The target is a UPF0033 domain-containing protein from Emcibacteraceae.

Target sequence: MKVNNPADVAGGKSAPLDLDVRGHKCPIPILRLRRCLEGQAAGTYIRITATDPMTQIDIPHFCQQAGHMLIEQTEIGENLYFLIKKTGD

Starting binder sequence: MDYVEKYYRYVEETLENDLPDFLPEETDEKDKKEKREKILREIIEFYKDIIEERPELYPEIIKKILN

The two are predicted to dock like this:
């Protein structure tokens, strides 16, 4: 995946974070994601691993409401993987 | 039982397992109750927004929440 804005890669905190919410069911994955993001600067990438099918609805909706970028969404077996980028503040 | 009441119970029970992650460590008992109610309201509104925007997801959401 290409980054849409090269300046975002170079200028901010860009270390990827892993958030493992496997085994948690709604609403816990979304609550943990919201808590995780409160501590991060704009431009931070979060990789989320989940097992609750509800996250396929929760996480995209949250990103749309909060203005964050949902970069990837993949399902492999029982695991669901999301890559998001915190945008704005 | 009312579906709304079942949803509140489910969220409440789930939050009990993770409550320390969502509250400051030194929050007293009255503040904990107030913050917990705020979190409950915020989460309920979040899912109400999903159901209103995507009504075709209503059966899947309800099945998952009330199961």
């Amino acid at each position: 995946m290409k980054v849409n804005n090269p300046a975002d890669v170079a200028g901010g905190k860009s270390a990827p974070l892993d958030l493992d919410v496997r085994g948690h069911k709604c609403p816990i994955p979304i609550l943990r994601l919201r808590r995780c993001l409160e501590g991060q600067a704009a431009g931070t990438y979060i990789r989320i691993t989940a097992t609750d099918p509800m996250t396929q609805i929760d996480i995209p909706h949250f990103c749309q409401q909060a203005g964050h970028m949902l970069i990837e969404q993949t399902e492999i077996g029982e695991n669901l993987y999301f890559l998001i980028k915190k945008t704005g503040d | 039982m009312d579906y709304v009441e079942k949803y509140y119970r489910y969220v409440e029970e789930t939050l009990e397992n993770d409550l320390p992650d969502f509250l400051p460590e030194e929050t007293d008992e009255k503040d904990k109750k107030e913050k917990r109610e705020k979190i409950l309201r915020e989460i309920i509104e979040f899912y109400k927004d999903i159901i209103e925007e995507r009504p075709e997801l209503y059966p899947e959401i309800i099945k998952k929440i009330l199961n």

All structures and binding effects described here are computed predictions, which only experiments could confirm.

## Round 1: F46A

The predicted affinity of the F46A variant comes out behind that of the starting design, the initial baseline. F46, in binder helix 2, rests against target I30, D58, H61, F62 and Q65. With alanine, the binder can no longer be placed reliably on the target. The aromatic ring probably fills a space that a methyl group leaves empty.

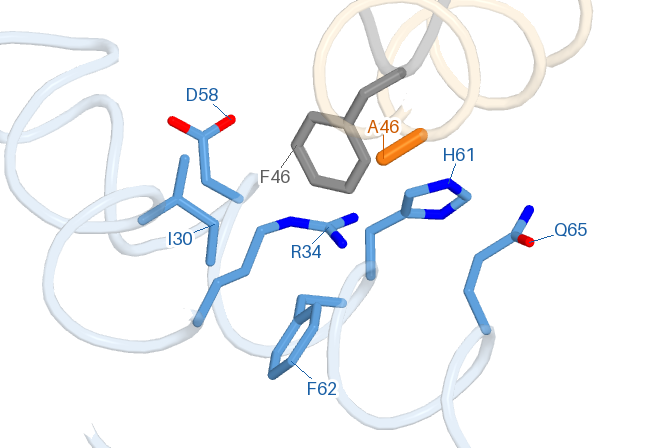
F46A near target I30, D58, H61, F62 and Q65, with the old side chain in gray, the new one in orange and target residues in blue. Here and below, any dashes link polar atoms that lie close in one sampled model; the text follows the consensus of the predictions, so the two can differ.

## Round 2: I50W

Swapping in I50W is expected to make the design a weaker binder. I50 lies one turn beyond F46 in helix 2 and contacts target I57 and H61. The tryptophan variant has no well-defined binding position. Both residues are hydrophobic, so the likely difficulty is shape, with a broad, rigid indole fitting poorly where a compact, branched chain sits.

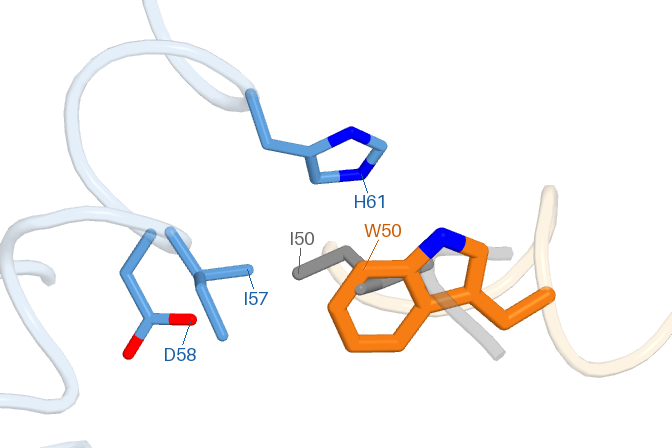
I50W beside target I57, D58 and H61.

## Round 3: L15A, E26R and D49S

Together, L15A, E26R and D49S strengthen predicted binding, and all three enter the baseline. In helix 2, D49 hydrogen-bonds to target Q65, whereas S49 bonds to both H61 and Q65. A small hydroxyl may suit this polar pair better than a carboxylate. Position 15 in helix 1 remains marginal to the interface, and loop position 26 has no stable contact with either side chain.

Binder I43 gains contact with target I30, Y47 with target P27, and E53 with target H61. Meanwhile, binder D21 loses its salt bridge to target R32, F22 leaves target L31, and F46 leaves target Q65. The benefit cannot be assigned to any one edit.

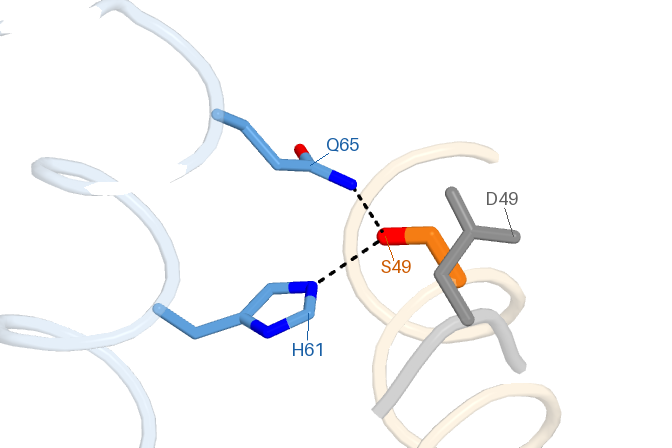
D49S beside target H61 and Q65.

## Round 4: I39Q, I43Y and L57W

Combining I39Q, I43Y and L57W probably impairs binding severely, and the baseline stays. In helix 2, I39 only grazes target L31 and R34, while I43 nestles against target P27, I30 and L31. L57, in helix 3, meets target I57. The variant yields no dependable arrangement of the complex. Crowding by the larger aromatic residues is plausible, although this round cannot separate the edits.

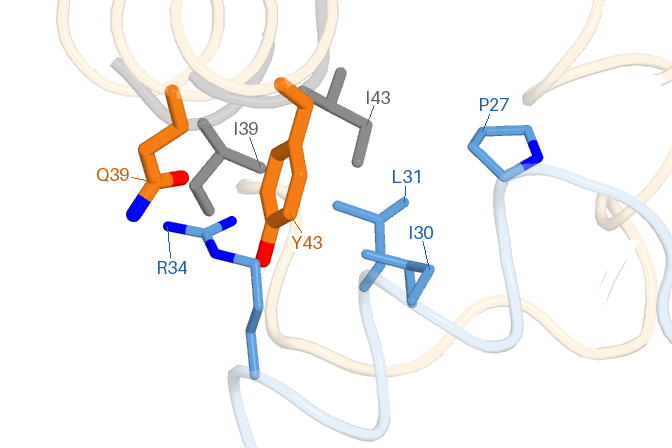
I43Y and I39Q laid onto the earlier design's pose, near target P27, I30, L31 and R34.

## Round 5: R54Y

Following R54Y, the binder is predicted to hold the target less tightly. Position 54 lies in the loop after helix 2, where neither arginine nor tyrosine keeps a contact with the target. Binder F22 regains target L31, but T14 and I43 lose target P27, and D18 loses a salt bridge to target R32. Any effect appears indirect, and the contacts do not reveal its cause.

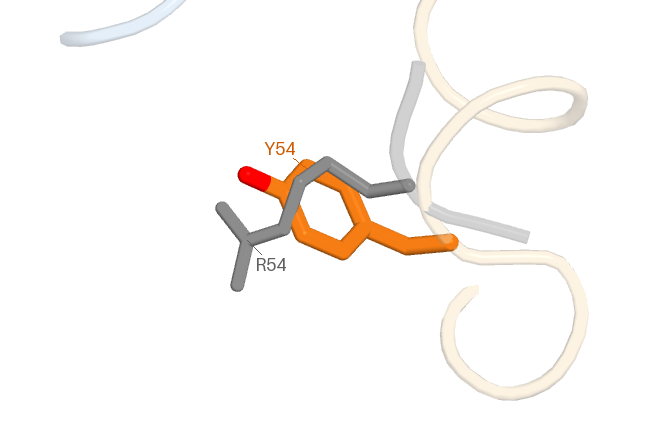
R54Y, with no target residue close enough to be drawn.

## Round 6: T14I

The computed affinity of the T14I variant falls below the baseline's. Threonine and isoleucine at this helix 1 position both lie against target P27 and I28, so the extra hydrophobic bulk finds no new partner. Neighboring binder V11 loses target P27, perhaps because the larger side chain nudges the helix. Gains elsewhere, including salt bridges from binder D21 to target R32 and from binder K64 to target D52, do not compensate.

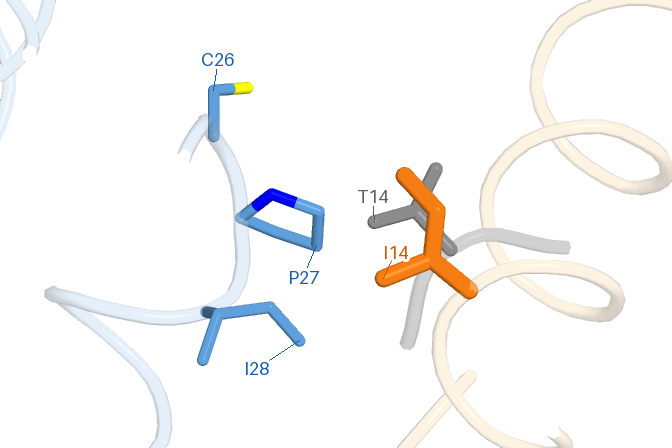
T14I beside target C26, P27 and I28.

## Round 7: V11I, A15L and S49E

Swapping in V11I, A15L and S49E leaves a weaker binder in the prediction. In helix 1, I11 keeps valine's contact with target P27, and the restored L15 just brushes target L31. E49 lacks serine's hydrogen bonds to target H61 and Q65, possibly because its longer chain overshoots them. Binder I43, I50 and E53 also lose contacts, although D21 and F22 gain some. The missing hydrogen bonds are a reasonable suspect, but the edits are not tested separately.

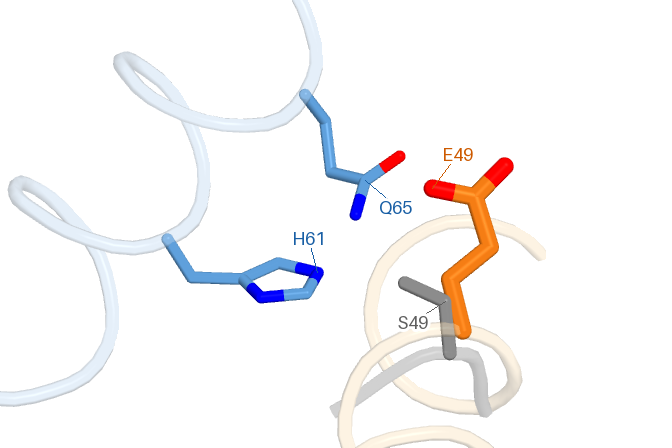
S49E beside target H61 and Q65.

## Round 8: I50M

I50M weakens modelled binding. Methionine contacts target D58 and H61, just as isoleucine does in the baseline. Binder F22 gains target L31 and R32, while D18 loses its salt bridge to target R32 and I43 loses target I30. Taken with I50W, the result suggests that position 50 favors the compact branching of isoleucine over either a flexible chain or a large ring.

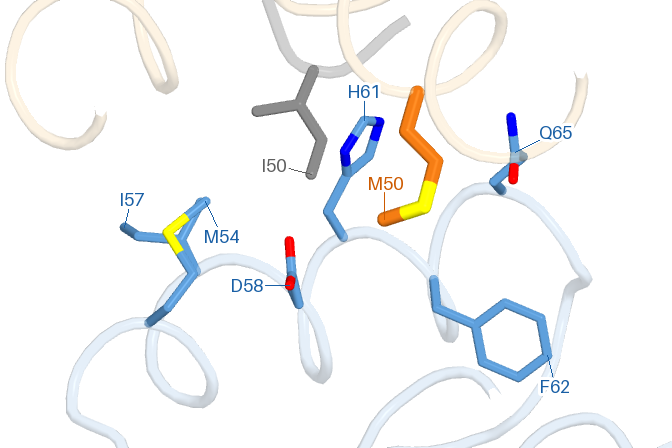
I50M near target M54, I57, D58, H61, F62 and Q65.

## Round 9: L57Y

L57Y probably impairs binding. Tyrosine preserves this helix 3 position's contact with target I57, but its ring and hydroxyl acquire no further partner. At the other end of the interface, binder T14 loses target P27 and D18 loses target I28, while F22 gains target L31 and R32. Leucine may simply be the better match for an aliphatic neighbor, though the local contacts do not explain the decline.

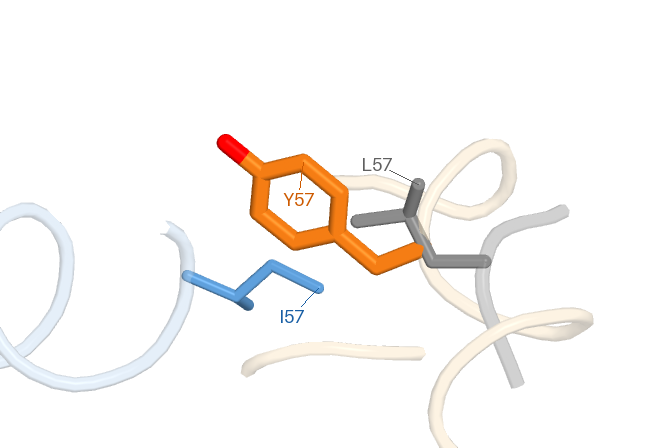
L57Y beside target I57.

## Round 10: F46L, Y47P and I65V

Following F46L, Y47P and I65V, the binder is expected to bind far less tightly, and its placement becomes uncertain. In the baseline, F46 contacts target I30, D58, H61 and F62. Y47 lies against target C26, P27, M54 and D58 and hydrogen-bonds to D58, while I65 in helix 3 reaches target C26.

The edits remove both aromatic rings and shorten position 65. Proline also lacks the backbone amide hydrogen needed for regular helical bonding and could distort helix 2. Any of these changes may contribute.

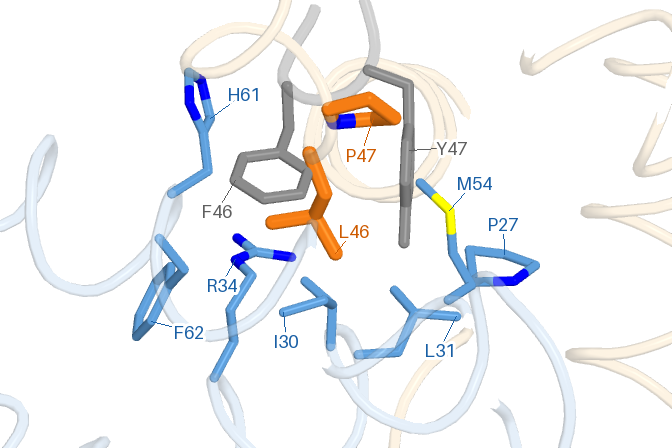
F46L and Y47P laid onto the earlier design's pose, near target P27, I30, L31, R34, M54, H61 and F62.

## Round 11: I43E

The I43E variant trails the baseline in predicted affinity. Isoleucine contacts target P27, I30 and L31. Glutamate retains only L31 of these and forms a salt bridge with target R34, while binder E42 loses its own bridge to that arginine. The binder shifts, and its T14 and I50 lose contacts as F22 and F46 gain others. The exchanged salt bridge apparently cannot replace a close fit against a nonpolar patch.

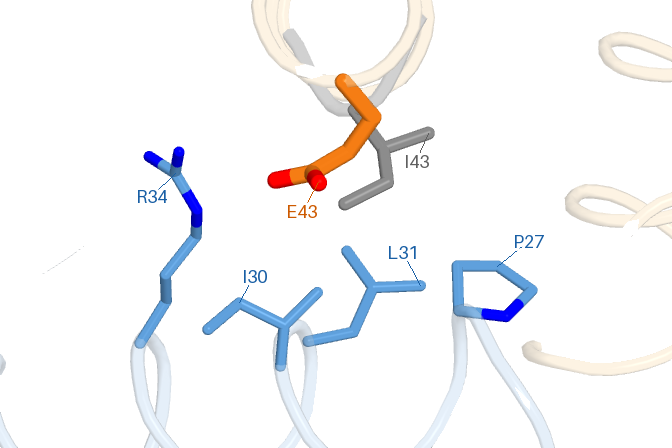
I43E near target P27, I30, L31 and R34.

## Round 12: Y10I, S49R and I50L

Swapping in Y10I, S49R and I50L is predicted to give a poorer binder. Y10, in helix 1, hydrogen-bonds to the backbone of target C26, whereas isoleucine has no polar side-chain group and makes no lasting contact. R49 only skims target H61 and Q65, losing serine's hydrogen bonds. L50 keeps target H61 and exchanges D58 for I57. The lost hydrogen bonds may outweigh contacts regained by binder D21 and F22, but individual contributions are unresolved.

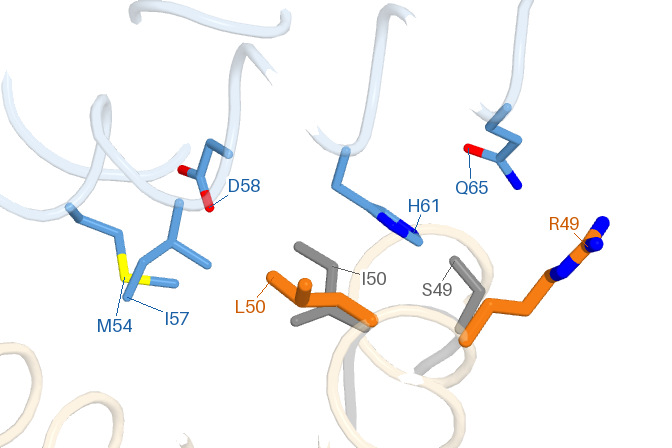
I50L and S49R near target M54, I57, D58, H61 and Q65.

## Round 13: L19Q

L19Q weakens computed binding. L19, in helix 1, has only a slight contact with target R35. Glutamine instead lies against target R32 and hydrogen-bonds to it, while binder D18 loses its salt bridge to the same residue. Binder F22 gains target R32, and K64 pairs with target D52. The new hydrogen bond may largely displace an existing interaction, and so need not amount to a net gain.

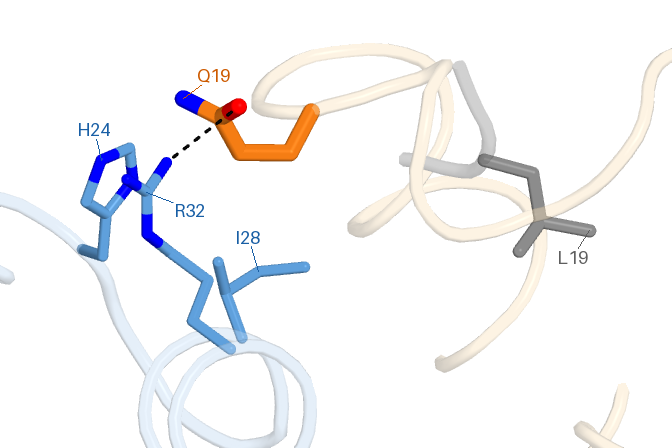
L19Q near target H24, I28 and R32, with the old binder laid onto the new pose.

## Round 14: I43Y

I43Y probably impairs binding greatly. The contacts of I43 with target P27, I30 and L31 give way to a complex with no settled geometry. This single edit is enough to produce the kind of loss predicted in round 4, although that does not clear the other edits made there. Together with I43E, it suggests that the patch needs a side chain that is both nonpolar and modest in size.

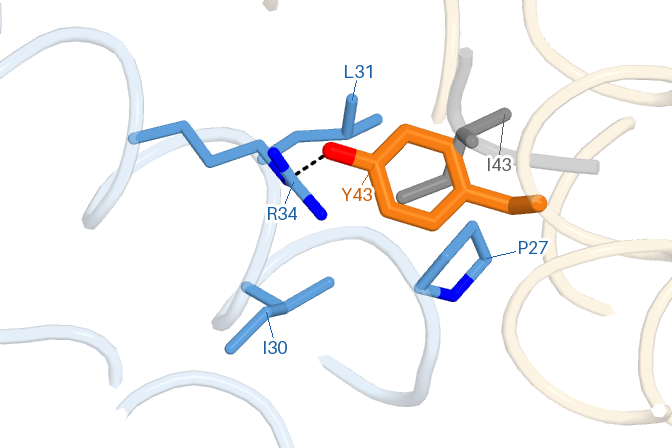
I43Y near target P27, I30, L31 and R34.

## Round 15: K64L

Following K64L, the binder is predicted to bind more tightly, and the edit joins the baseline. K64, in helix 3, has no persistent target contact in the preceding baseline. Leucine settles against target P53 and M54, with no other contact changes. Replacing a flexible, charged chain with a hydrophobic one probably buries more of this nonpolar surface and extends the interface beside binder I61.

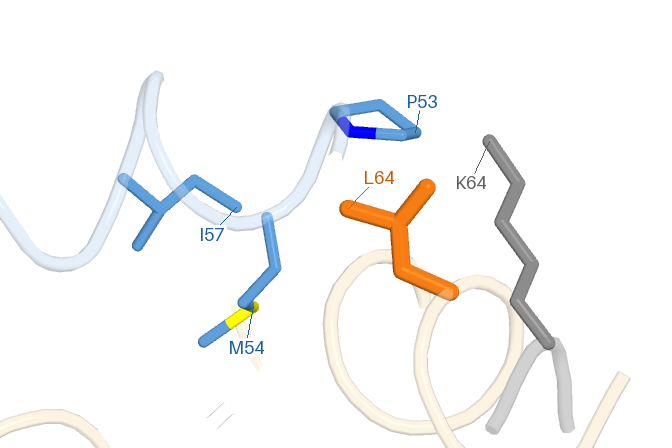
K64L near target P53, M54 and I57.

## Round 16: D18Y

The modelled affinity of the D18Y variant comes out ahead of the baseline's, and the edit is carried forward. D18, in helix 1, contacts target I28 and forms a salt bridge with target R32. Tyrosine gives up the bridge and lies against both residues. Its ring can cover nonpolar surface and may interact favorably with the arginine's charged group, which could be worth more than an exposed ion pair. Binder F22 also gains a backbone hydrogen bond to target R35, and E60 gains contact with target I57.

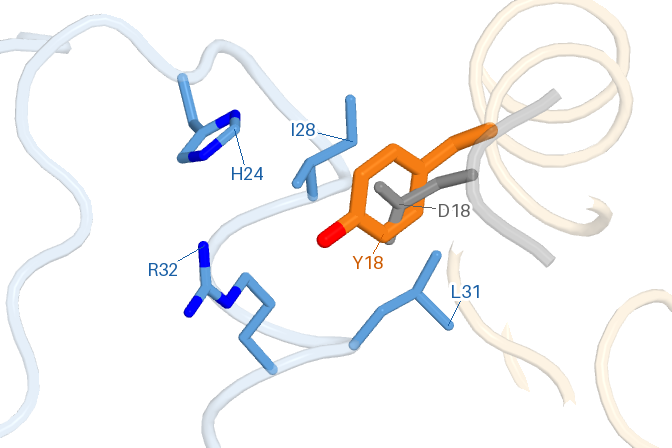
D18Y near target H24, I28, L31 and R32.

## Round 17: A15E, P24R and E42L

Swapping in A15E, P24R and E42L is expected to leave a much weaker binder, so the baseline is unchanged. E15 loses alanine's faint contacts with target P27 and L31. In the loop after helix 1, R24 brings a positive charge close to target R35, which proline only grazes. L42, in helix 2, contacts target L31 and R34 more fully than glutamate does.

The binder shifts. Its N17 and L19 gain backbone hydrogen bonds to target R35, but Y10 leaves target C26 for I28, and V11 loses target P27. Charge repulsion and the displacement of helix 1 are plausible causes, though no edit is isolated.

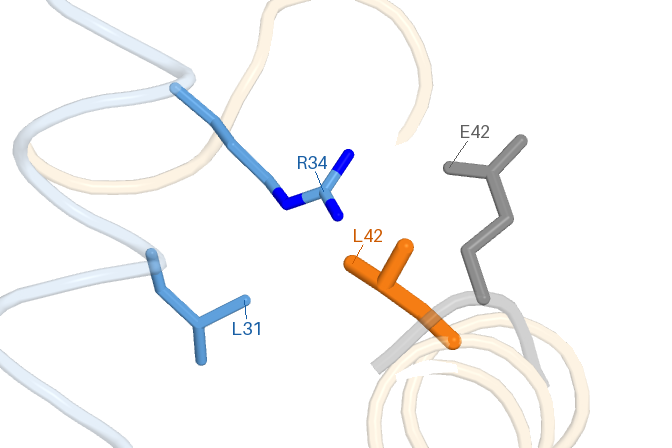
E42L beside target L31 and R34.

## Round 18: Y7R

Y7R sharply weakens predicted binding and is not retained. Y7, in helix 1, touches target M54 only lightly, and arginine has no consistent target contact. Binder I65 also loses target M54. These small changes hardly account for so large an effect. The tyrosine may support helix 3 within the binder, or a charge may be unwelcome near the nonpolar patch.

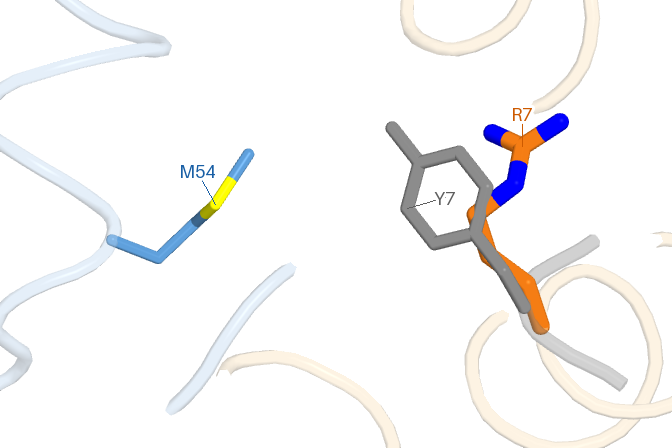
Y7R near target M54.

## Final design and target preferences

The best design overall carries L15A, D18Y, E26R, D49S and K64L. It is predicted to bind far better than the starting design, with a confidently modelled interface.

Final binder sequence: MDYVEKYYRYVEETAENYLPDFLPERTDEKDKKEKREKILREIIEFYKSIIEERPELYPEIIKLILN

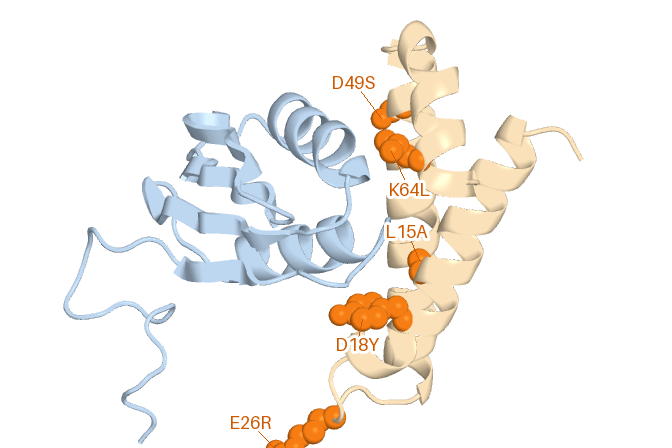
The whole final complex, with the target in pale blue, the binder in pale orange and side chains that differ from the start as orange spheres.

The predictions favor a closely fitted, largely hydrophobic interface centered on binder helix 2. Position 43 prefers isoleucine against target P27, I30 and L31, and position 46 a large aromatic ring against target I30, D58, H61, F62 and Q65. Binder Y47 combines contact around target C26, P27 and M54 with a hydrogen bond to target D58. Position 50 favors isoleucine beside target I57 and H61. Serine at 49 bonds to target H61 and Q65, although it is only tested alongside other edits.

On the helix 1 side, the favored arrangement has Y10 bonded to the backbone of target C26, the small V11 and T14 against target P27, and the aromatic Y18 and F22 along target I28, L31, R32 and R35. In helix 3, aliphatic I61, L64 and I65 cover the surface around target P53 and M54.

The predictions disfavor tyrosine or glutamate at 43, alanine at 46, and reshaping of the side chains at 14, 50 and 57. Combined edits also caution against long charged residues at 49, proline in helix 2 and positive charge near target R35. Binder Y7 and R54 are best retained despite having little or no direct contact. The favorable single edits both replace a charged residue with one able to cover neighboring nonpolar target surface, whereas a new salt bridge or hydrogen bond alone does not ensure tighter predicted binding.